Student: What surface of the target, a STAS domain-containing protein from Pseudoalteromonas, does this nanobody cover? I number both chains sequentially, without an antibody scheme.

Target: MIGHGKISCTWQSNILHLNVFGPFNVIGVKSAFEELKKQATICSQDTWYRIDVIDEQTLGCPEVMKIIGQTYVWSLENNCQMIAIVCANRVQLSLLNAFIEKSGLNIRAFTNQEEAIATLHNLSTQRG

Starting nanobody: EVQLVESGGGLVQAGGSLRLSCVASGITLRGQILAWYRQPPGNERDWVATIDGGDSAYADSVKGRFTVSRDNAKNTLYLQMNSLEPEDTATYYCWDYNVPIWGQGTLVTVSS

Modelled complex:
């Protein structure tokens, strides 16, 4: 079984930017999770922030959605201070907001990438 | 007891149409975020379409051919499938994101 879905990761200061290209299968999302861990570990600072820009096809079966949630938990447990997720459509926004409400995790959903970046940038530099 | 029961599948020629139904019992579908998934033979389940109120989203492979809808009075979710292709052959499942349980699915076979 070949993995589907991919991420690309770029650091800007202490903000890790993920561009997310769905759809994912289980193999694909597990591979993306390993890449996330690698990037966070190699380049992480004492504290960091994560922004995901997801495409319209970033959905998968519930098993994939569960693993995606595990990536959020892992990040927040490993010095990530907040995760911003930029949704491509209102359905994704609704699903993510429901997940955020249920989980209580420090995640915020956006529909505008510029706003998400500004939010994280302000948090990351507010002491400066 | 919460159940989701899919029906309406069958054998259809390429270019044909089918309407799938998913009847819920033990829960009210009104206000829920609902989806259709499909599992092609020997493969994982793939997302097809999701509906939340008046908003819907579709996988690229089905855009323009499939329409998700619901009838709250009948507590039923629908998938209208037009211009069917052999690649649409799969078992189709409905899903309620608030109550994570699978039904048995309904098999759609599209012959060329």
């Amino acid at each position: 079984m070949i993995g589907h879905g991919k991420i690309s990761c770029t650091w800007q200061s202490n903000i890790l930017h993920l561009n997310v290209f769905g759809p994912f299968n289980v193999i694909g999302v597990k591979s993306a999770f390993e890449e996330l861990k690698k990037q966070a570990t190699i380049c992480s600072q004492d504290t960091w922030y994560r922004i995901d820009v997801i495409d319209e096809q970033t959905l998968g079966c519930p098993e994939v959605m569960k693993i995606i949630g595990q990536t959020y938990v892992w990040s927040l447990e490993n010095n990530c201070q907040m995760i911003a997720i930029v949704c491509a459509n209102r359905v994704q926004l609704s699903l993510l907001n429901a997940f955020i409400e249920k989980s209580g995790l420090n995640i915020r959903a956006f529909t505008n990438q510029e706003e998400a970046i500004a939010t994280l940038h302000n948090l990351s530099t507010q002491r400066g | 007891e919460v159940q989701l029961v899919e029906s309406g599948g069958g054998l259809v020629q390429a270019g044909g149409s089918l309407r799938l139904s998913c009847v819920a019992s033990g829960i009210t579908l009104r206000g829920q975020i609902l989806a259709w998934y499909r599992q092609p033979p020997g493969n994982e389940r793939d997302w097809v379409a999701t509906i939340d109120g008046g908003d819907s989203a579709y996988a690229d492979s089905v855009k323009g051919r499939f329409t998700v809808s619901r009838d709250n009075a009948k507590n039923t979710l629908y998938l209208q499938m037009n211009s069917l292709e052999p690649e649409d052959t799969a078992t189709y499942y409905c899903w309620d994101y608030n109550v994570p349980i699978w039904g048995q699915g309904t098999l759609v076979t599209v012959s060329s």

Tutor: It covers a helical patch bearing the target's Arg90, Val91, Ser94 and Leu95, and a loop running from Glu56 toward Pro62, in another helix. The binder's CDRs meet mainly the patch, and its framework lies along the loop. All the structures and outcomes here are model predictions, untested by experiment.

Student: Is Tyr97Phe, in the binder's CDR3, an upgrade over the starting design?

Tutor: Yes, it's a predicted upgrade and becomes the running best. Tyr97 rests against the target's Leu95, while Phe97 also reaches Met65. Dropping the hydroxyl probably suits these greasy neighbors. The binder's Trp47 also gains contact with the target's Gly60.

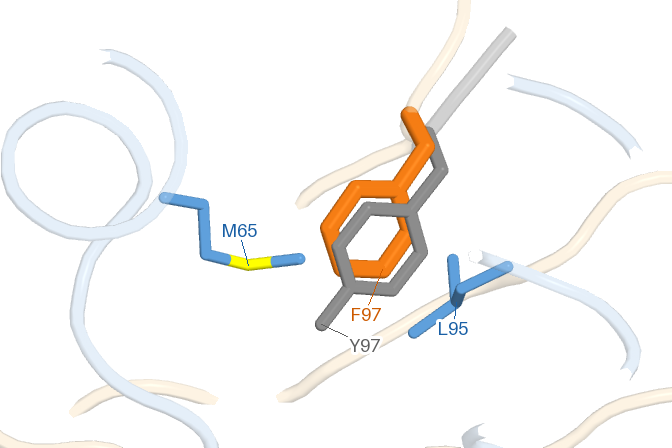
Tyr97Phe beside Met65 and Leu95, with the old side chain gray, the new one orange and target residues blue. Only one of the repeated predictions is pictured each time, with dashes for its possible hydrogen bonds; only those that persist from model to model count as bonds in the text.

Student: Does Trp95Gln/Phe97Glu give the target a stronger partner than the running best?

Tutor: No, a far weaker one is predicted. These CDR3 rings cover the target's Pro62, Met65 and Leu95, and without them the binder's placement is too uncertain to read contacts from. Polar side chains probably suit that hydrophobic surface poorly, though neither substitution can be blamed alone.

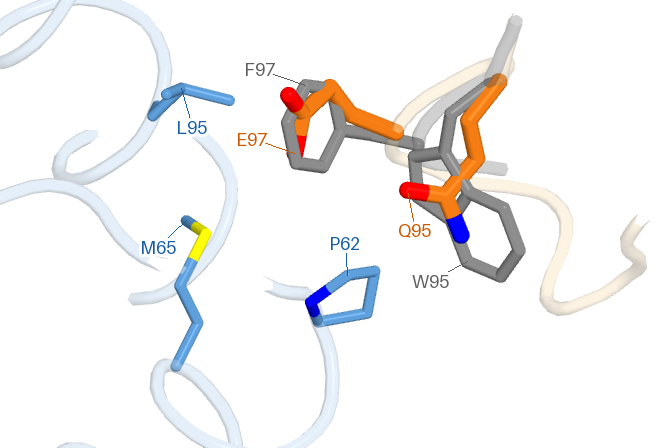
Trp95Gln/Phe97Glu laid onto the earlier design's pose, with the target's Pro62, Met65 and Leu95.

Student: Tell me whether Ile33Leu, in CDR1, leaves binding better or worse.

Tutor: Neither; modelled binding looks about equal, so Ile33 stays. Both side chains lie against the target's Ser94 and Leu95. They match in size and greasiness, and the different branching seems to matter little.

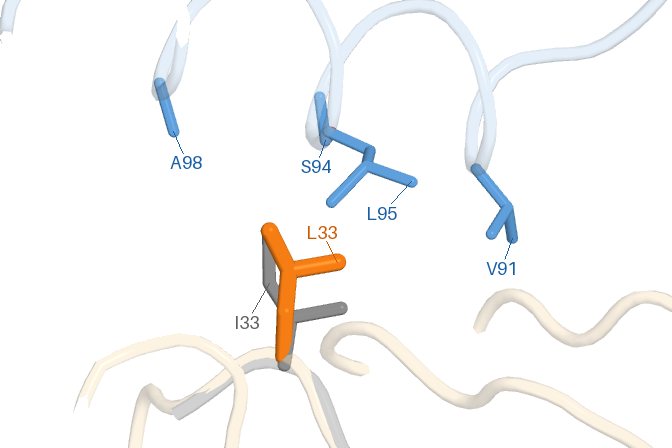
Ile33Leu with the target's Val91, Ser94, Leu95 and Ala98.

Student: Does Asp55Ser, in CDR2, weaken the interaction?

Tutor: Yes, it's predicted to weaken it greatly. Asp55 sits against the target's positively charged Arg90, whereas serine only grazes Arg90 and Val91. The binder's Trp47 also loses the target's Gly60. A small, neutral side chain is probably a poor partner for that arginine.

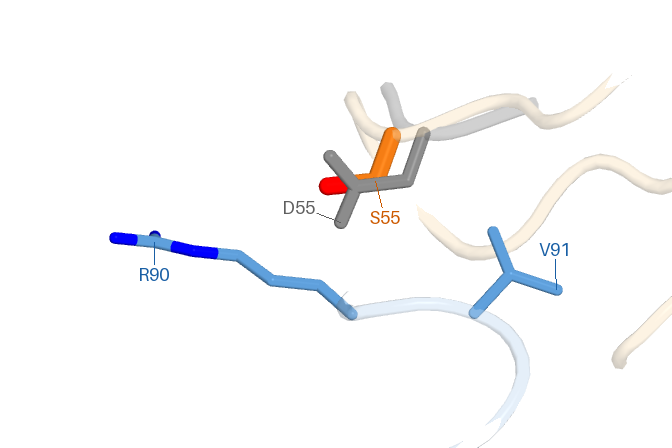
Asp55Ser with the target's Arg90 and Val91.

Student: Is Pro100Glu, in CDR3, an upgrade?

Tutor: Yes, it's an expected upgrade and the new running best. Proline has no lasting contact with the target, while glutamate just brushes the target's Lys102. Opposite charges may help even at that distance, although removing proline could also free the loop.

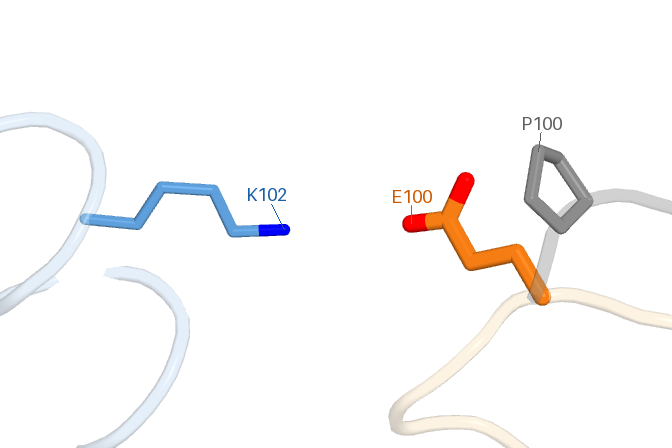
Pro100Glu near the target's Lys102.

Student: Does Glu100Thr make a stronger partner?

Tutor: No, a weaker one in the prediction, so Glu100 stays. Threonine is shorter and neutral, and the light touch on the target's Lys102 disappears. This suggests that glutamate offers something beyond the absence of proline, probably its charge and reach.

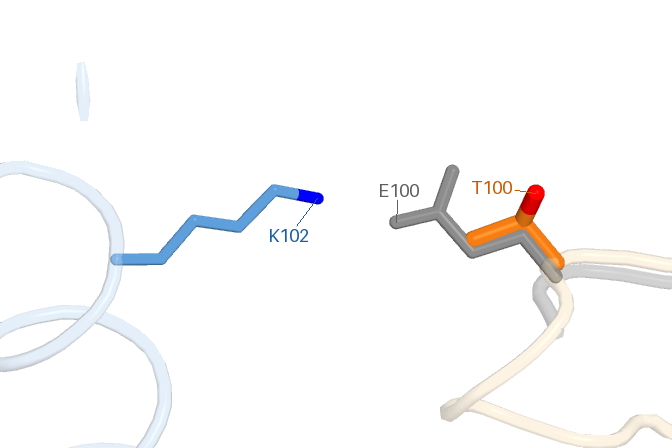
Glu100Thr near the target's Lys102.

Student: Does Asp55Thr leave binding better or worse?

Tutor: Worse, as modelled. In the running best, Asp55 forms a salt bridge with the target's Arg90. Threonine, like serine, only skims Arg90 and Val91, and its hydroxyl apparently cannot stand in for the carboxylate.

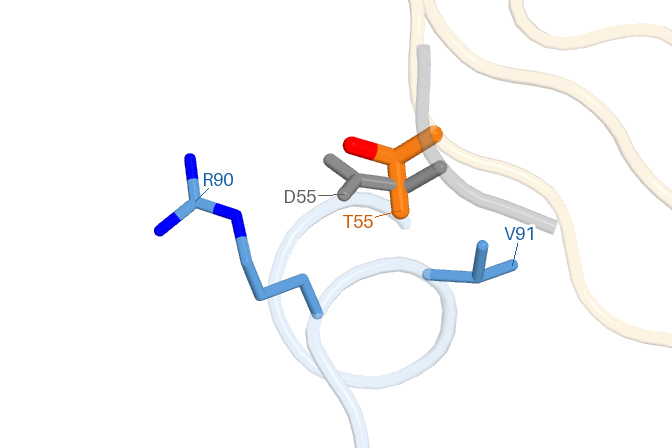
Asp55Thr beside the target's Arg90 and Val91.

Student: Does Ile33Tyr weaken the interaction?

Tutor: Yes, a large weakening is predicted. Tyrosine keeps isoleucine's contacts with the target's Ser94 and Leu95 and even adds Ala98, so the contacts alone don't explain the loss. Perhaps a bulky, polar-tipped ring fits poorly where isoleucine and leucine both sit comfortably.

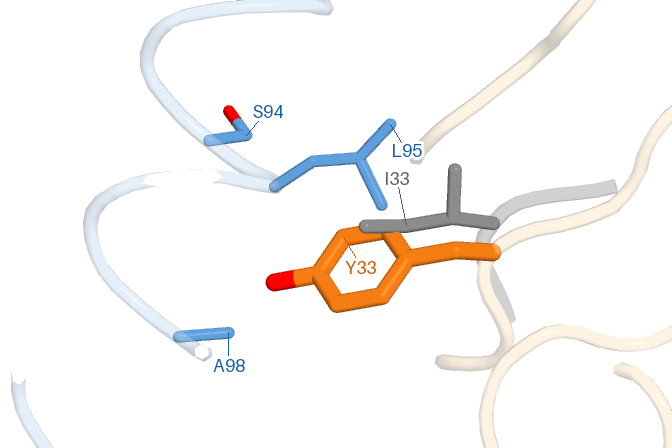
Ile33Tyr with the target's Ser94, Leu95 and Ala98.

Student: Is Asp52Tyr/Ser56Lys, in CDR2, an upgrade?

Tutor: No, it's a predicted downgrade. Asp52 hydrogen-bonds to the target's Ser94, while tyrosine merely leans on it. The binder's position 56 stays at the fringe of the target's Val91 as either serine or lysine. The lost hydrogen bond is a plausible cause, but the added positive charge could also contribute.

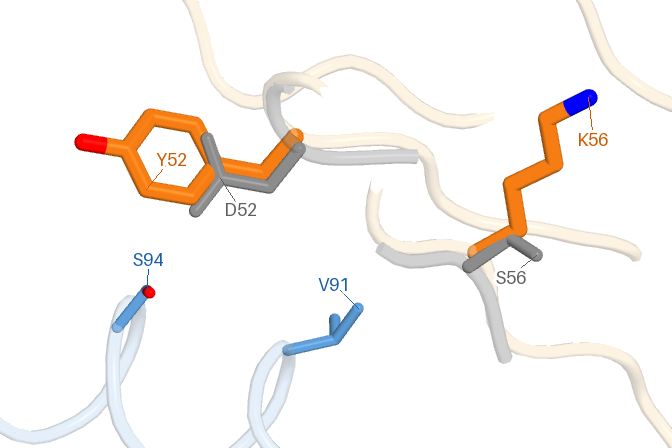
Asp52Tyr/Ser56Lys with the target's Val91 and Ser94.

Student: Does Ala57Gln, also in CDR2, give the target a stronger partner?

Tutor: No, a weaker one is expected. The binder's Ala57 nestles against the target's Val91. Glutamine keeps that contact and reaches the target's Asn89 with a hydrogen bond, but the salt bridge from the binder's Lys63 to the target's Glu56 is lost. The longer side chain may shift the fit, costing more than its new bond earns.

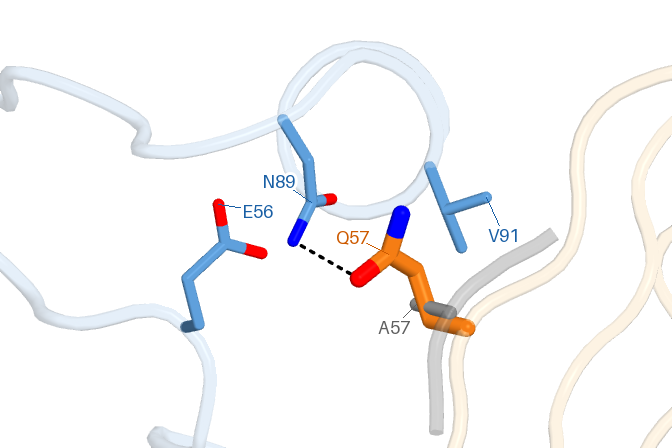
The binder's Ala57Gln with the target's Glu56, Asn89 and Val91.

Student: Tell me how Asp55Met/Phe97Leu leaves binding.

Tutor: Far worse, by prediction. Methionine still lies against the target's Arg90 but cannot form aspartate's salt bridge. Leucine keeps the target's Leu95 but gives up Met65, and the binder's framework Glu44 loses a hydrogen bond to the target's Asn25. Any of these losses could matter.

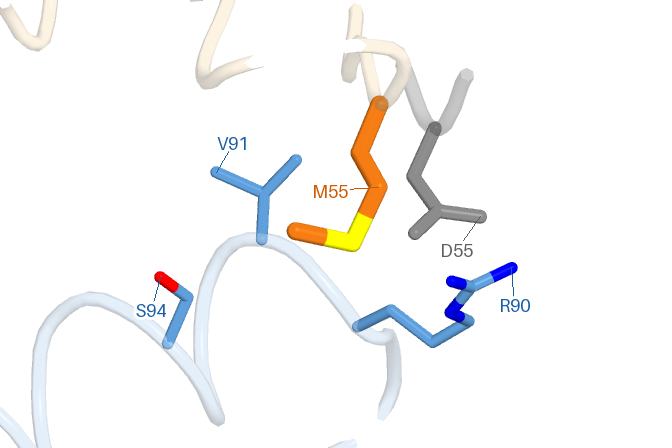
Asp55Met with the target's Arg90, Val91 and Ser94.

Student: Does Gly53Glu/Phe97Trp weaken the interaction?

Tutor: No, the modelled interaction tightens, and both substitutions join the running best. Tryptophan keeps phenylalanine's contacts with the target's Met65 and Leu95 and extends to Pro62. The binder's position 53, in CDR2, has no persistent target contact before or after. The broader ring is the likelier explanation, but the pair leaves that unproven.

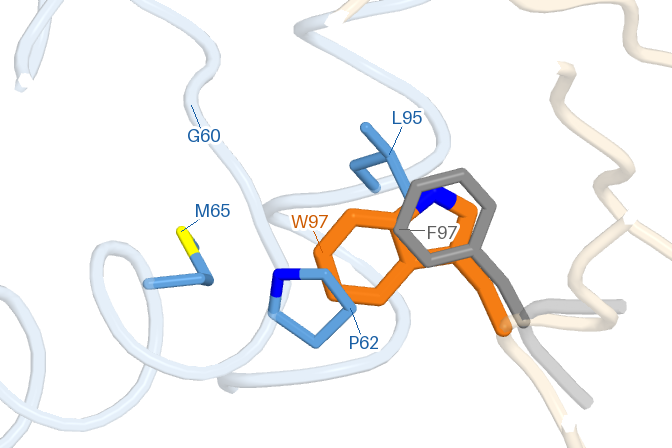
Phe97Trp with the target's Gly60, Pro62, Met65 and Leu95.

Student: Is Ile33Lys/Asp55Glu an upgrade?

Tutor: No, it's a computed downgrade. Lysine still meets the target's Ser94 and Leu95, but brings a charge beside that leucine. Glutamate stays against the target's Arg90 yet loses the salt bridge, despite keeping the negative charge. Aspartate's length may matter, though either substitution could cause the decline.

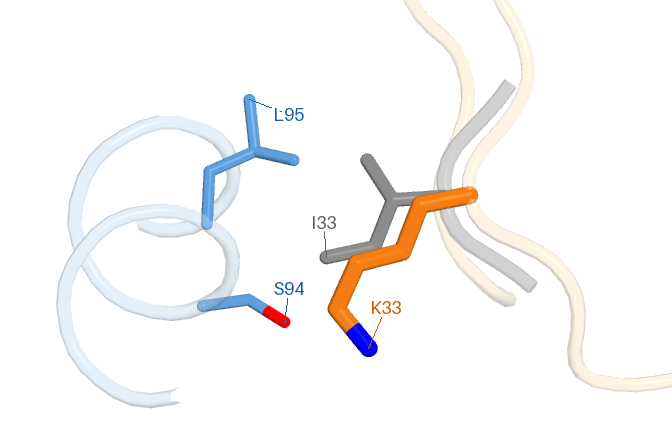
Ile33Lys beside the target's Ser94 and Leu95.

Student: Does Ser56Thr/Ala59Ser, in CDR2, make a stronger partner?

Tutor: No, an equivalent one is predicted, and the running best is unchanged. Before and after, the binder's position 56 only grazes the target's Val91, and its position 59 only grazes the target's Gln57. Such modest changes at the rim probably have little to act on.

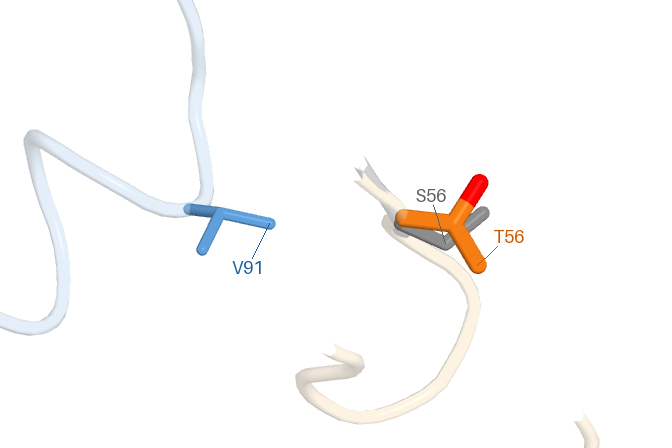
Ser56Thr near the target's Val91.

Student: Does Trp97Tyr/Asn98Asp, in CDR3, leave binding better or worse?

Tutor: Worse, in the model. Tyrosine holds only the target's Leu95, giving up Pro62 and Met65. Asp98 comes lightly against the target's Lys102, where asparagine has no stable contact. The reduced hydrophobic coverage probably outweighs any attraction gained, but the two effects aren't separated.

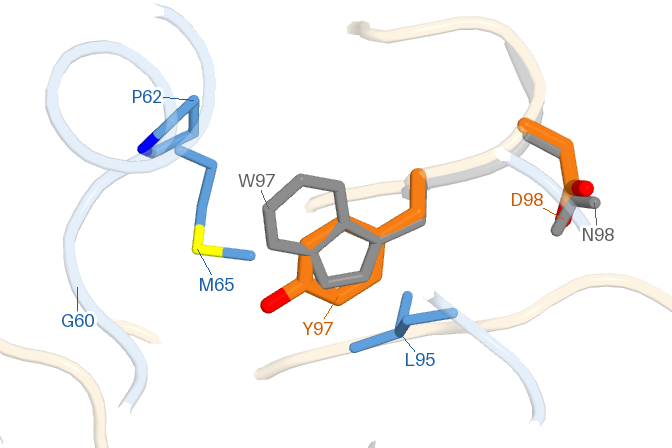
Trp97Tyr/Asn98Asp with the target's Gly60, Pro62, Met65 and Leu95.

Student: Does Trp97Leu weaken the interaction?

Tutor: Yes, the predicted weakening is large. Leucine retains the target's Leu95 but loses Pro62 and Met65. With nothing else changed, this suggests that greasiness alone is insufficient: the side chain must be broad enough to span the patch.

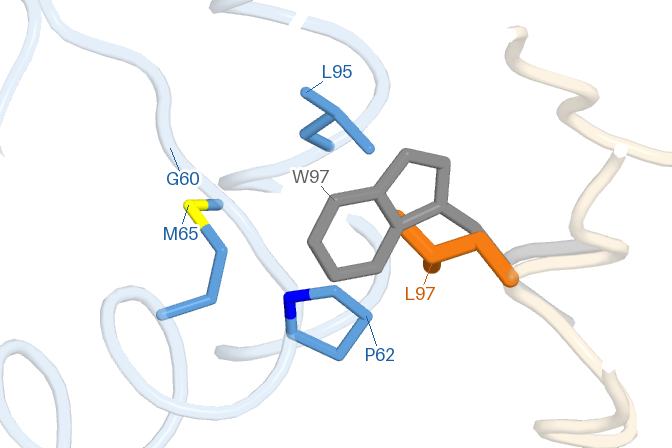
Trp97Leu with the target's Gly60, Pro62, Met65 and Leu95.

Student: Which design is best overall?

Tutor: The one carrying Gly53Glu/Tyr97Trp/Pro100Glu, which is predicted to bind far better than the start. Its interface is modelled with confidence, and there the binder's Glu100 forms a salt bridge with the target's Lys102.

Final nanobody: EVQLVESGGGLVQAGGSLRLSCVASGITLRGQILAWYRQPPGNERDWVATIDEGDSAYADSVKGRFTVSRDNAKNTLYLQMNSLEPEDTATYYCWDWNVEIWGQGTLVTVSS

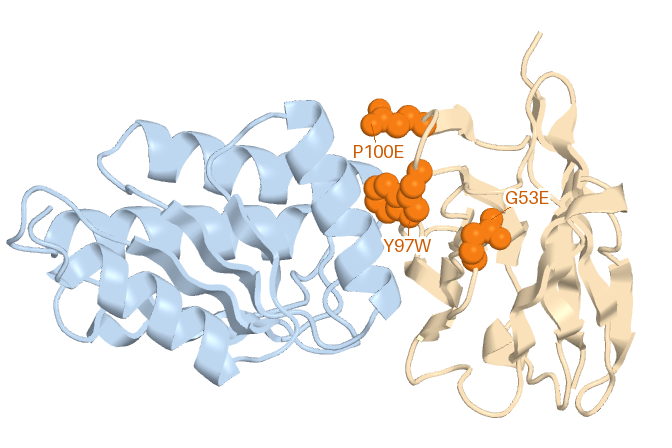
The whole final complex, with the target pale blue, the binder pale orange and the side chains that differ from the start as orange spheres.

Student: So what does this target want from a binder?

Tutor: The predictions favor a broad, hydrophobic ring at binder position 97, covering the target's Met65 and Leu95 and ideally Pro62. Tryptophan is in the best design, and phenylalanine also outperforms tyrosine. They favor Asp55 against the target's Arg90, Glu100 toward its Lys102, isoleucine or leucine at position 33 against its Ser94 and Leu95, and a small Ala57 on its Val91. The binder's Asp52, bonded to the target's Ser94, and its Trp95, on Pro62, look worth keeping, though each is changed only as part of a pair.

The binder's Tyr37, Trp47, Tyr58, Asp60, Lys63 and Trp102 hold the target's stretch from Glu56 to Pro62, but no step varies them. Small changes at binder positions 56 and 59 appear tolerated.

The predictions argue against shrinking the ring at binder position 97 or making it polar, removing the charge at 55 or 100, and adding bulk at 33 or 57, even when that bulk brings a new contact.